Student: The target is a YdhG-like domain-containing protein: MEDELSPLDAYFAARPEPERSCLHFLRRLILQLDPAMTEAWKYRMPFYYLHGKMFCYLRHHRQYRQPYIGIMEGRRLSHPLLLAEGRARVRILLVDPHQDLDAGTISSILLEARRFYPN

The starting antibody Fv, with heavy (HC) and light (LC) chains each numbered sequentially, is: VH: QVQLVQSGAEVKKPGSSVKVSCKASGYTSNFYVINWVRQAPGQGLEYLGIILPEIGVTNYNEKFKGRVTITADKSTSTAYMELSSLRSEDTAVYYCARQEFPVSRRSEPKEVWGQGTMVTVSS VL: DVVMTQSPLSLPVTLGQPASISCRSSQSLLYSESLIERYWFQQRPGQSPRRLIYQISKRSSGVPDRFSGSGSGTDFTLKISRVEAEDVGVYYCMQQMRWLLTFGQGTKLEIK

A model of the two together, with the target as the first chain:
């Protein structure tokens, strides 16, 4: 009984496996961090806002051919899995969809970033 | 193995408040949520609200917003649910349930329920 | 608001026979499968609820393989291939949309 999907929902549904399952998991993980987290379709990718400010986004990395989480306040974190790739503020967390990903590590990094978004 | 132990049964008058505790033992994970659910006699399960103790954020069923307050004390591994302005229809067994986030996308998320706390509201 | 509708609400079953319980979500404003988790719970008489099925079709640890779940869209089903005496109790479907949890009314399974 599904009507026409929004561009955001179509984005998640259209991904080939194993990336689709990986992205669905990341989407739920991000949205379950805080009830105030909101999701929007921006710059043709999923963006996540906390208290009206951009928190993170999901995107495909062309070179690594993997999804990643872009963490807007990422430079304020120091974690070995975070890459700058020349970015001044954002840090990215690559997620290999062919590996069983460590949700605890991902959640820990995101919860640390969440601390920069007081109510 | 984690267990949730809830505080004992309570008898309350209409208009008062009750605070039910839910203590975790045998486990120290810090990435989990605590759900609160109630069940009136002979009735189904009804969701009250949820807390993520690591950062103290909560969400409540709109039906109970304004009367329910959920808190957690990380130092004692204890969550609390307080329901105010009690009415006779609030007579129920109150459950806490702990859900851990899975360690990987293929792993089973762990879930544990407390034994329930009977709250009776009567004149 | 989301309503979860179970059918049947009362289910008398002969030992050794199959049982089937259906659940339908009224959620018309939230169509995304990636935001919705669906569960089946069992509550034996005098006990706390126990999760049987998560993610529509995955059995929780310790749940016998005679229990199975299936579904798509707004509809999902719990099946018991051969009912045993220990299966007596009330079965609840539940949908979780982020931080909002909604239970069905419950299905009372009895041995006739």
């Amino acid at each position: 009984m599904e009507d026409e999907l929004s561009p955001l929902d179509a984005y998640f549904a259209a991904r080939p496996e194993p990336e689709r399952s990986c992205l669905h998991f990341l989407r739920r993980l991000i949205l379950q961090l805080d009830p105030a987290m909101t999701e929007a379709w921006k710059y043709r990718m999923p963006f996540y806002y906390l208290h009206g400010k951009m928190f993170c986004y999901l995107r495909h990395h062309r070179q690594y051919r993997q999804p990643y989480i872009g963490i807007m306040e990422g430079r304020r974190l120091s974690h070995p899995l975070l890459l700058a790739e020349g970015r001044a503020r954002v840090r990215i967390l690559l997620v290999d969809p062919h590996q069983d990903l460590d949700a605890g590590t991902i959640s820990s990094i995101l919860l640390e970033a969440r601390r920069f978004y007081p109510n | 193995q984690v267990q949730l132990v809830q505080s004992g049964a309570e008898v309350k008058k209409p208009g008062s408040s009750v605070k039910v505790s839910c203590k975790a033992s045998g486990y120290t994970s810090n990435f989990y949520v605590i759900n609160w659910v109630r069940q009136a006699p002979g009735q189904g399960l009804e969701y009250l609200g949820i807390i993520l103790p690591e950062i103290g954020v909560t969400n409540y069923n709109e039906k109970f917003k304004g009367r329910v307050t959920i808190t957690a004390d990380k130092s004692t591994s204890t969550a609390y649910m307080e329901l105010s302005s009690l009415r006779s229809e609030d007579t129920a067994v109150y459950y806490c349930a702990r859900q851990e986030f899975p360690v990987s996308r293929r792993s089973e998320p762990k879930e544990v329920w407390g034994q329930g706390t009977m709250v009776t509201v009567s004149s | 608001d989301v309503v979860m509708t179970q059918s049947p609400l009362s289910l008398p079953v002969t030992l050794g026979q199959p049982a089937s319980i259906s659940c339908r979500s009224s959620q018309s404003l939230l169509y995304s499968e990636s935001l919705i988790e669906r569960y089946w719970f069992q509550q034996r008489p005098g006990q706390s609820p126990r999760r049987l099925i998560y993610q529509i079709s995955k059995r929780s640890s310790g749940v016998p393989d005679r229990f199975s779940g299936s579904g798509s869209g707004t509809d999902f089903t719990l099946k018991i291939s051969r009912v045993e005496a220990e299966d007596v109790g009330v079965y609840y479907c539940m949908q979780q949309m982020r931080w909002l949890l909604t239970f069905g009314q419950g299905t009372k399974l009895e041995i006739k």

All structures and binding effects here are computational predictions, not measurements.

For the first step, estimate whether leucine in place of LC Ser32 improves, impairs or maintains binding.

Tutor: It likely maintains it. This CDR-L1 serine only grazes target Asp9, and leucine finds no lasting contact. The start remains the running best.

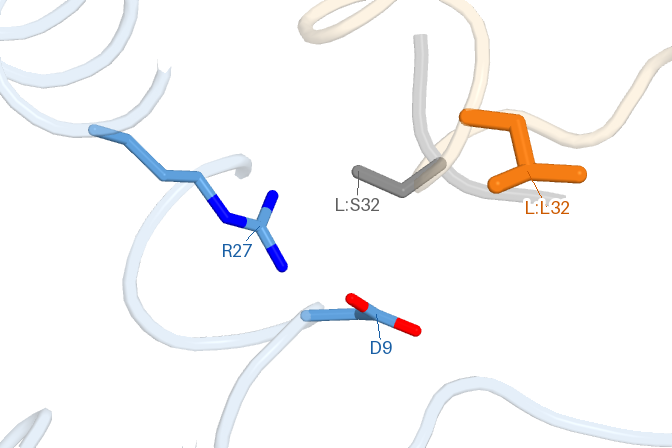
Leucine (orange) in place of LC Ser32 (gray), with target Asp9 and Arg27 (blue). Only one of the repeated predictions is pictured each time, with dashes for its possible hydrogen bonds; some don't hold up in repeat predictions, and the text doesn't count them.

Student: Does phenylalanine in place of HC Pro102 give tighter binding?

Tutor: Yes, predicted binding is far tighter. In CDR-H3, proline rests against target Phe25, whereas phenylalanine reaches target Gln32, Leu33 and Ser107. The larger ring probably covers this helical surface better, outweighing losses that include a backbone hydrogen bond between HC Val103 and target Ala103. This becomes the running best.

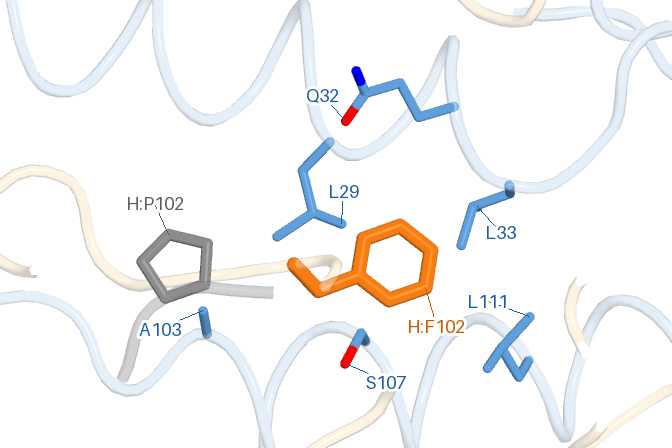
Phenylalanine overlaid on HC Pro102, with target Gln32, Leu33 and Ser107.

Student: What is your best estimate for asparagine in place of HC Arg106?

Tutor: It preserves binding, by this estimate. Arginine lies against target Asp100, and asparagine hydrogen-bonds to it instead. A positive charge seems unnecessary here, but arginine stays.

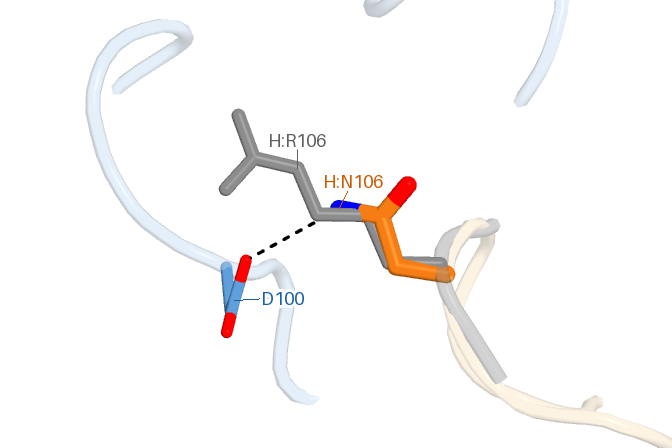
Asparagine in place of HC Arg106, with target Asp100.

Student: Does aspartate in place of HC Phe102 improve, impair or maintain binding?

Tutor: It likely impairs it severely. The variant cannot be placed reliably, so its contacts are unknown. A short, charged group is presumably a poor substitute for a ring against target Leu33.

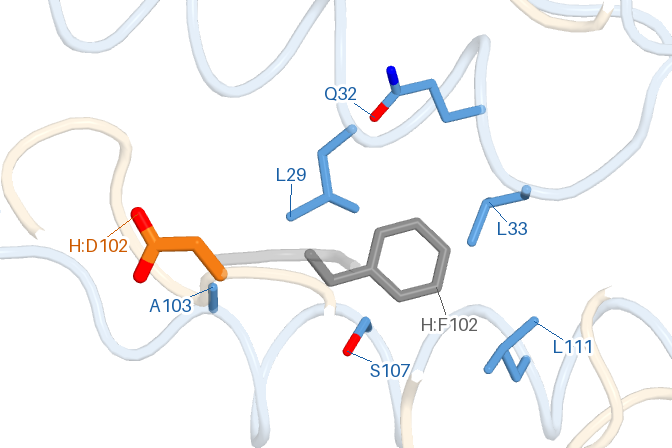
Aspartate overlaid on HC Phe102, with target Gln32, Leu33 and Ser107.

Student: With isoleucine in place of LC Arg98, is binding tighter than in the running best?

Tutor: Yes, it is predicted to be tighter. This CDR-L3 arginine touches target Leu31 and hydrogen-bonds to the target backbone at Leu31, Asp34 and Met37. Isoleucine gives up those bonds and nestles against target Leu31 and Gln32. Nonpolar packing may suit this spot better than a partly buried charge, though new contacts elsewhere, such as HC Phe102 with target Leu29, could contribute. The mutation is carried forward.

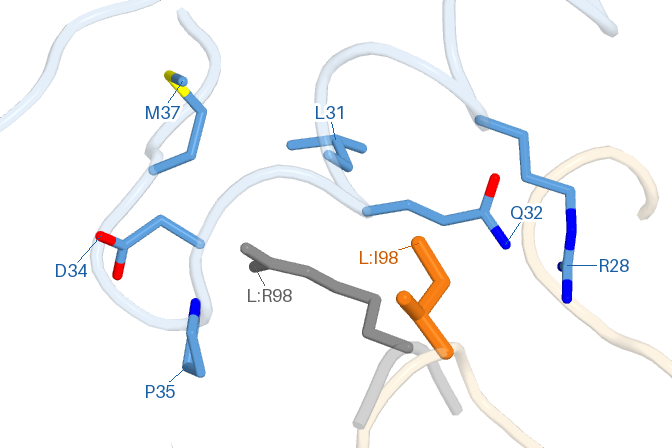
Isoleucine in place of LC Arg98, with target Leu31, Gln32, Asp34 and Met37.

Student: Would threonine in place of HC Ile55 strengthen, weaken or preserve binding?

Tutor: It strengthens it, by this estimate, and joins the running best. In CDR-H2, isoleucine touches target Leu111 and Arg114, while threonine keeps only Arg114. A small polar group may sit more comfortably beside that charge, but the contacts alone do not explain the gain.

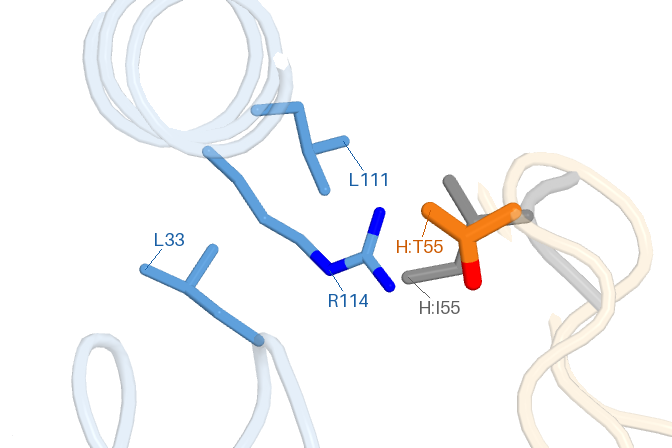
Threonine in place of HC Ile55, with target Leu111 and Arg114.

Student: Estimate the effect of asparagine in place of LC Ser34.

Tutor: It likely maintains binding. Both residues touch and hydrogen-bond to target His24. Asparagine adds a bond to target Arg27 without evident benefit, perhaps because water competes for such partners. Serine stays.

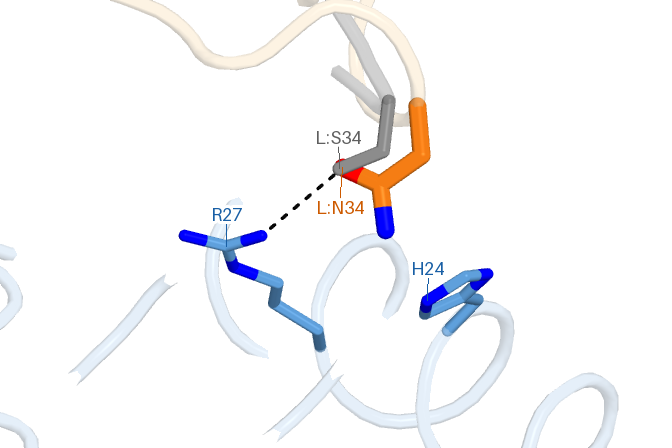
Asparagine in place of LC Ser34, with target His24 and Arg27.

Student: Does histidine in place of HC Phe31 tighten binding?

Tutor: No, predicted binding is essentially unchanged. This CDR-H1 position trades nonpolar contact with target Leu111 for a hydrogen bond to target Ser108, apparently an even exchange. Phenylalanine stays.

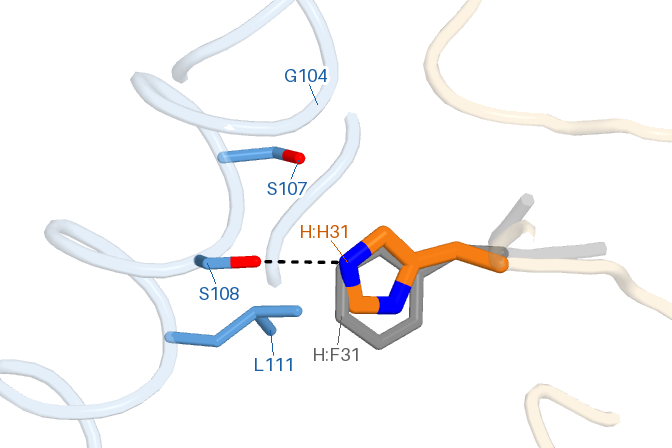
Histidine in place of HC Phe31, with target Ser108 and Leu111.

Student: What is your estimate for tyrosine in place of HC Arg105?

Tutor: Binding is preserved, by this estimate. Arginine leans on target Phe25, and tyrosine also spreads over target Ser21, Cys22 and Leu101. Contacts elsewhere rearrange, and the broader footprint brings no net advantage, so the running best stands.

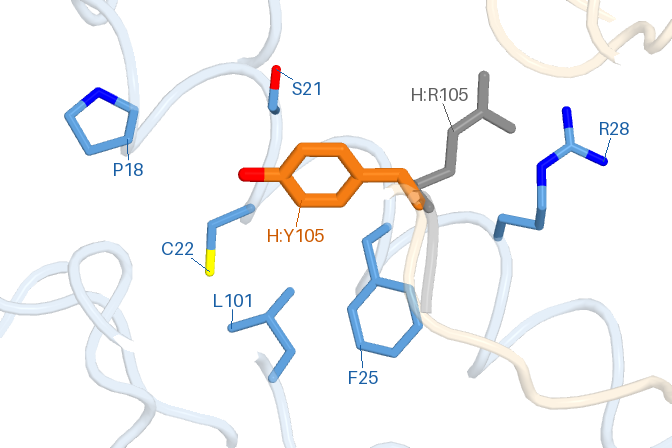
Tyrosine in place of HC Arg105, with target Ser21, Cys22, Phe25 and Leu101.

Student: Does histidine in place of LC Trp99 improve, impair or maintain binding?

Tutor: It likely impairs it greatly. Tryptophan covers target Gln32, Asp34 and Pro35 and hydrogen-bonds to the backbone of target Leu31. Histidine bonds to the backbone of Gln32 instead and no longer reaches Asp34. HC Phe102 also leaves its target patch, suggesting that the large CDR-L3 ring helps seat the neighboring loop.

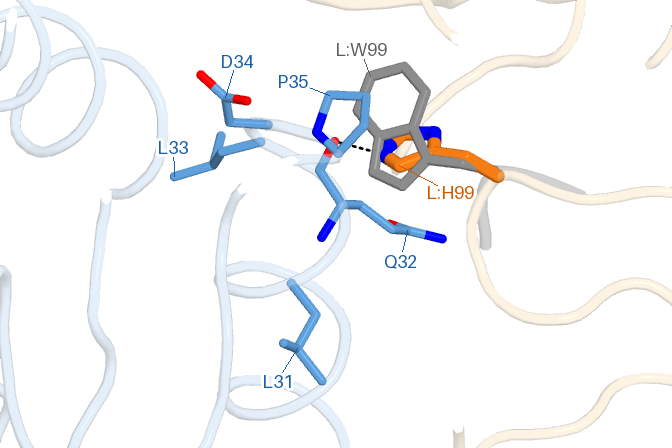
Histidine in place of LC Trp99, with target Leu31, Gln32, Asp34 and Pro35.

Student: Does isoleucine in place of LC Trp99 give tighter binding than the running best?

Tutor: No, predicted binding is far weaker. Isoleucine retains only the contact with target Gln32, the binder shifts, and HC Phe102 loses target Gln32 and Leu33. Being nonpolar seems insufficient without tryptophan's breadth, so tryptophan stays.

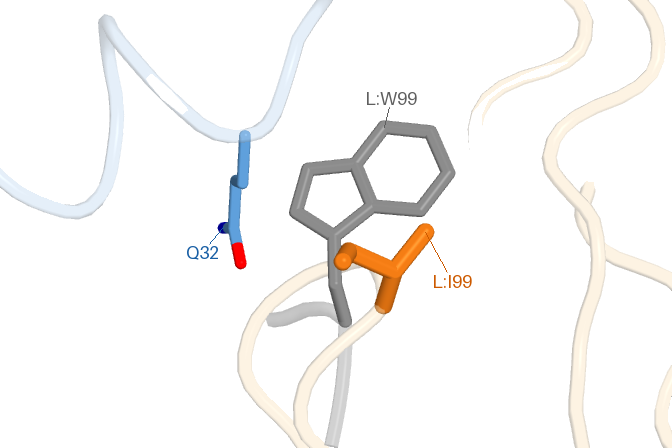
Isoleucine overlaid on LC Trp99, with target Gln32.

Student: Would tyrosine in place of HC Phe31 strengthen, weaken or preserve binding?

Tutor: It preserves it, by this estimate. Either ring rests on target Leu111. A salt bridge appears between HC Glu54 and target Arg115 to little apparent effect, and the mutation is not kept.

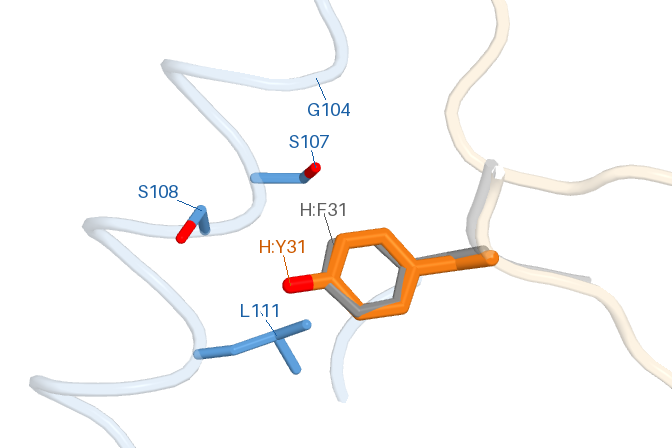
Tyrosine in place of HC Phe31, with target Ser108 and Leu111.

Student: For this step, estimate the effect of tyrosine in place of LC Ser34.

Tutor: It likely maintains binding. Tyrosine still touches target His24 but lacks serine's hydrogen bond, so that bond seems dispensable. The running best is unchanged.

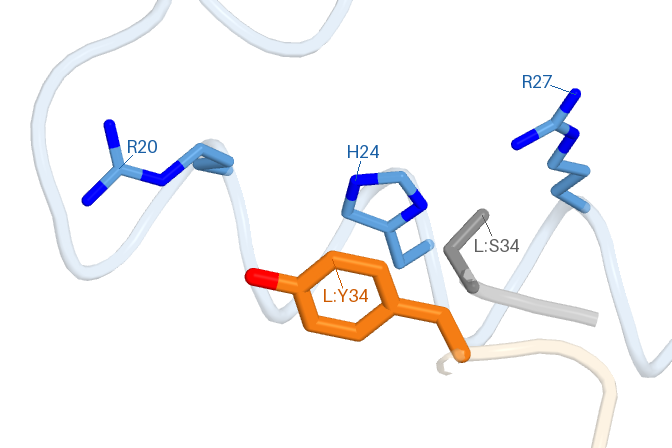
Tyrosine in place of LC Ser34, with target Arg20, His24 and Arg27.

Student: Is binding tighter with tyrosine in place of HC Val57?

Tutor: No, it is predicted to be much weaker. Valine sits against target Pro35. Tyrosine also reaches target Asp34 and Arg114, hydrogen-bonding to the latter, while HC Thr55 loses its contact with that arginine. Crowding is possible, but the contacts do not clearly explain so large a loss.

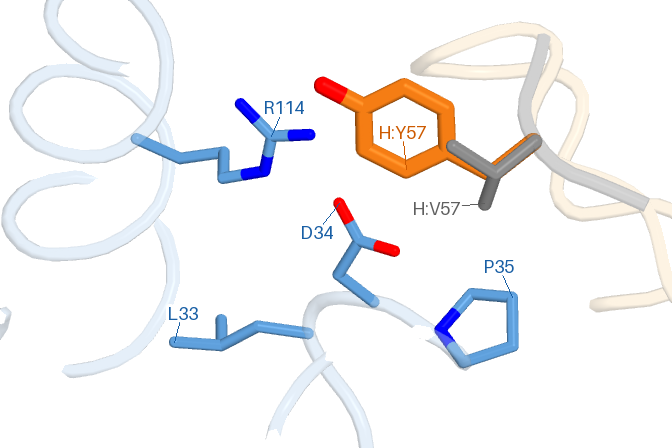
Tyrosine in place of HC Val57, with target Asp34, Pro35 and Arg114.

Student: What is your best estimate for serine in place of HC Phe101?

Tutor: It weakens binding, by this estimate. This CDR-H3 phenylalanine presses against target Gln32 and hydrogen-bonds to it through its own backbone. Serine holds neither contact, suggesting that the ring also positions the backbone.

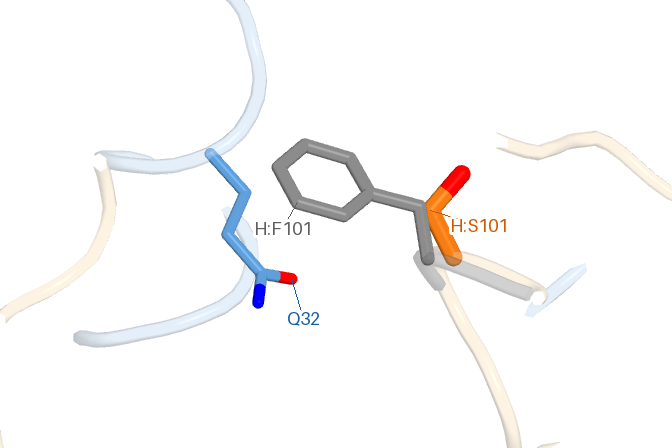
Serine in place of HC Phe101, with target Gln32.

Student: Does aspartate in place of HC Phe101 improve, impair or maintain binding?

Tutor: It likely impairs it severely. Aspartate forms a salt bridge with target Arg28 but abandons target Gln32, and HC Phe102 loses target Leu33 and Ser107. The charge pair apparently cannot repay the lost packing.

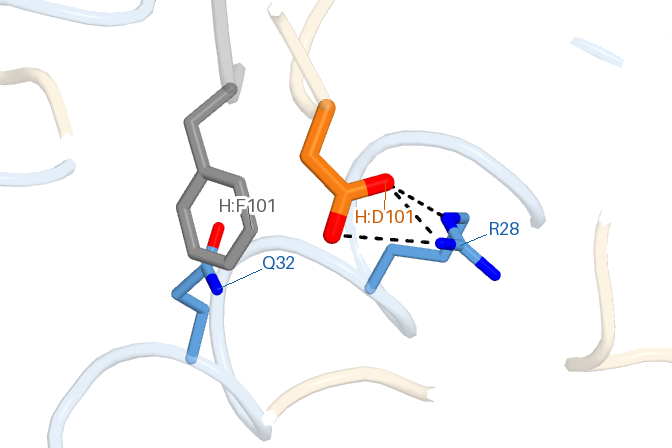
Aspartate overlaid on HC Phe101, with target Arg28 and Gln32.

Student: Which design is best overall?

Tutor: The one combining HC Phe102, LC Ile98 and HC Thr55, predicted to bind far better than the start: VH: QVQLVQSGAEVKKPGSSVKVSCKASGYTSNFYVINWVRQAPGQGLEYLGIILPETGVTNYNEKFKGRVTITADKSTSTAYMELSSLRSEDTAVYYCARQEFFVSRRSEPKEVWGQGTMVTVSS VL: DVVMTQSPLSLPVTLGQPASISCRSSQSLLYSESLIERYWFQQRPGQSPRRLIYQISKRSSGVPDRFSGSGSGTDFTLKISRVEAEDVGVYYCMQQMIWLLTFGQGTKLEIK

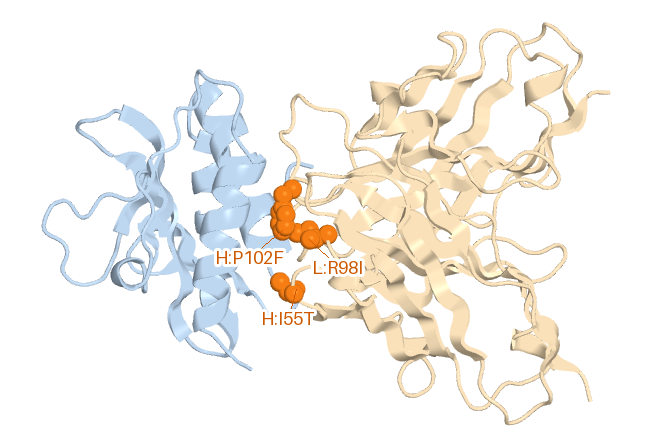
The final complex, with the target pale blue, the binder pale orange and side chains that differ from the start as orange spheres.

Student: What does this target want from a binder?

Tutor: The predictions favor broad packing around target Leu31 to Pro35, especially Gln32: phenylalanines at HC 101 and 102, tryptophan at LC 99, and nonpolar isoleucine over arginine at LC 98. In CDR-H2 they favor compact side chains, with threonine at HC 55 beside target Arg114 and valine at HC 57 against target Pro35. LC 32 and 34 and HC 31, 105 and 106 tolerate the substitutions tried.

They disfavor shrinking the central rings, putting aspartate at HC 101 or 102, and placing bulky tyrosine at HC 57. An extra hydrogen bond or salt bridge is not, by itself, a reason to expect tighter binding.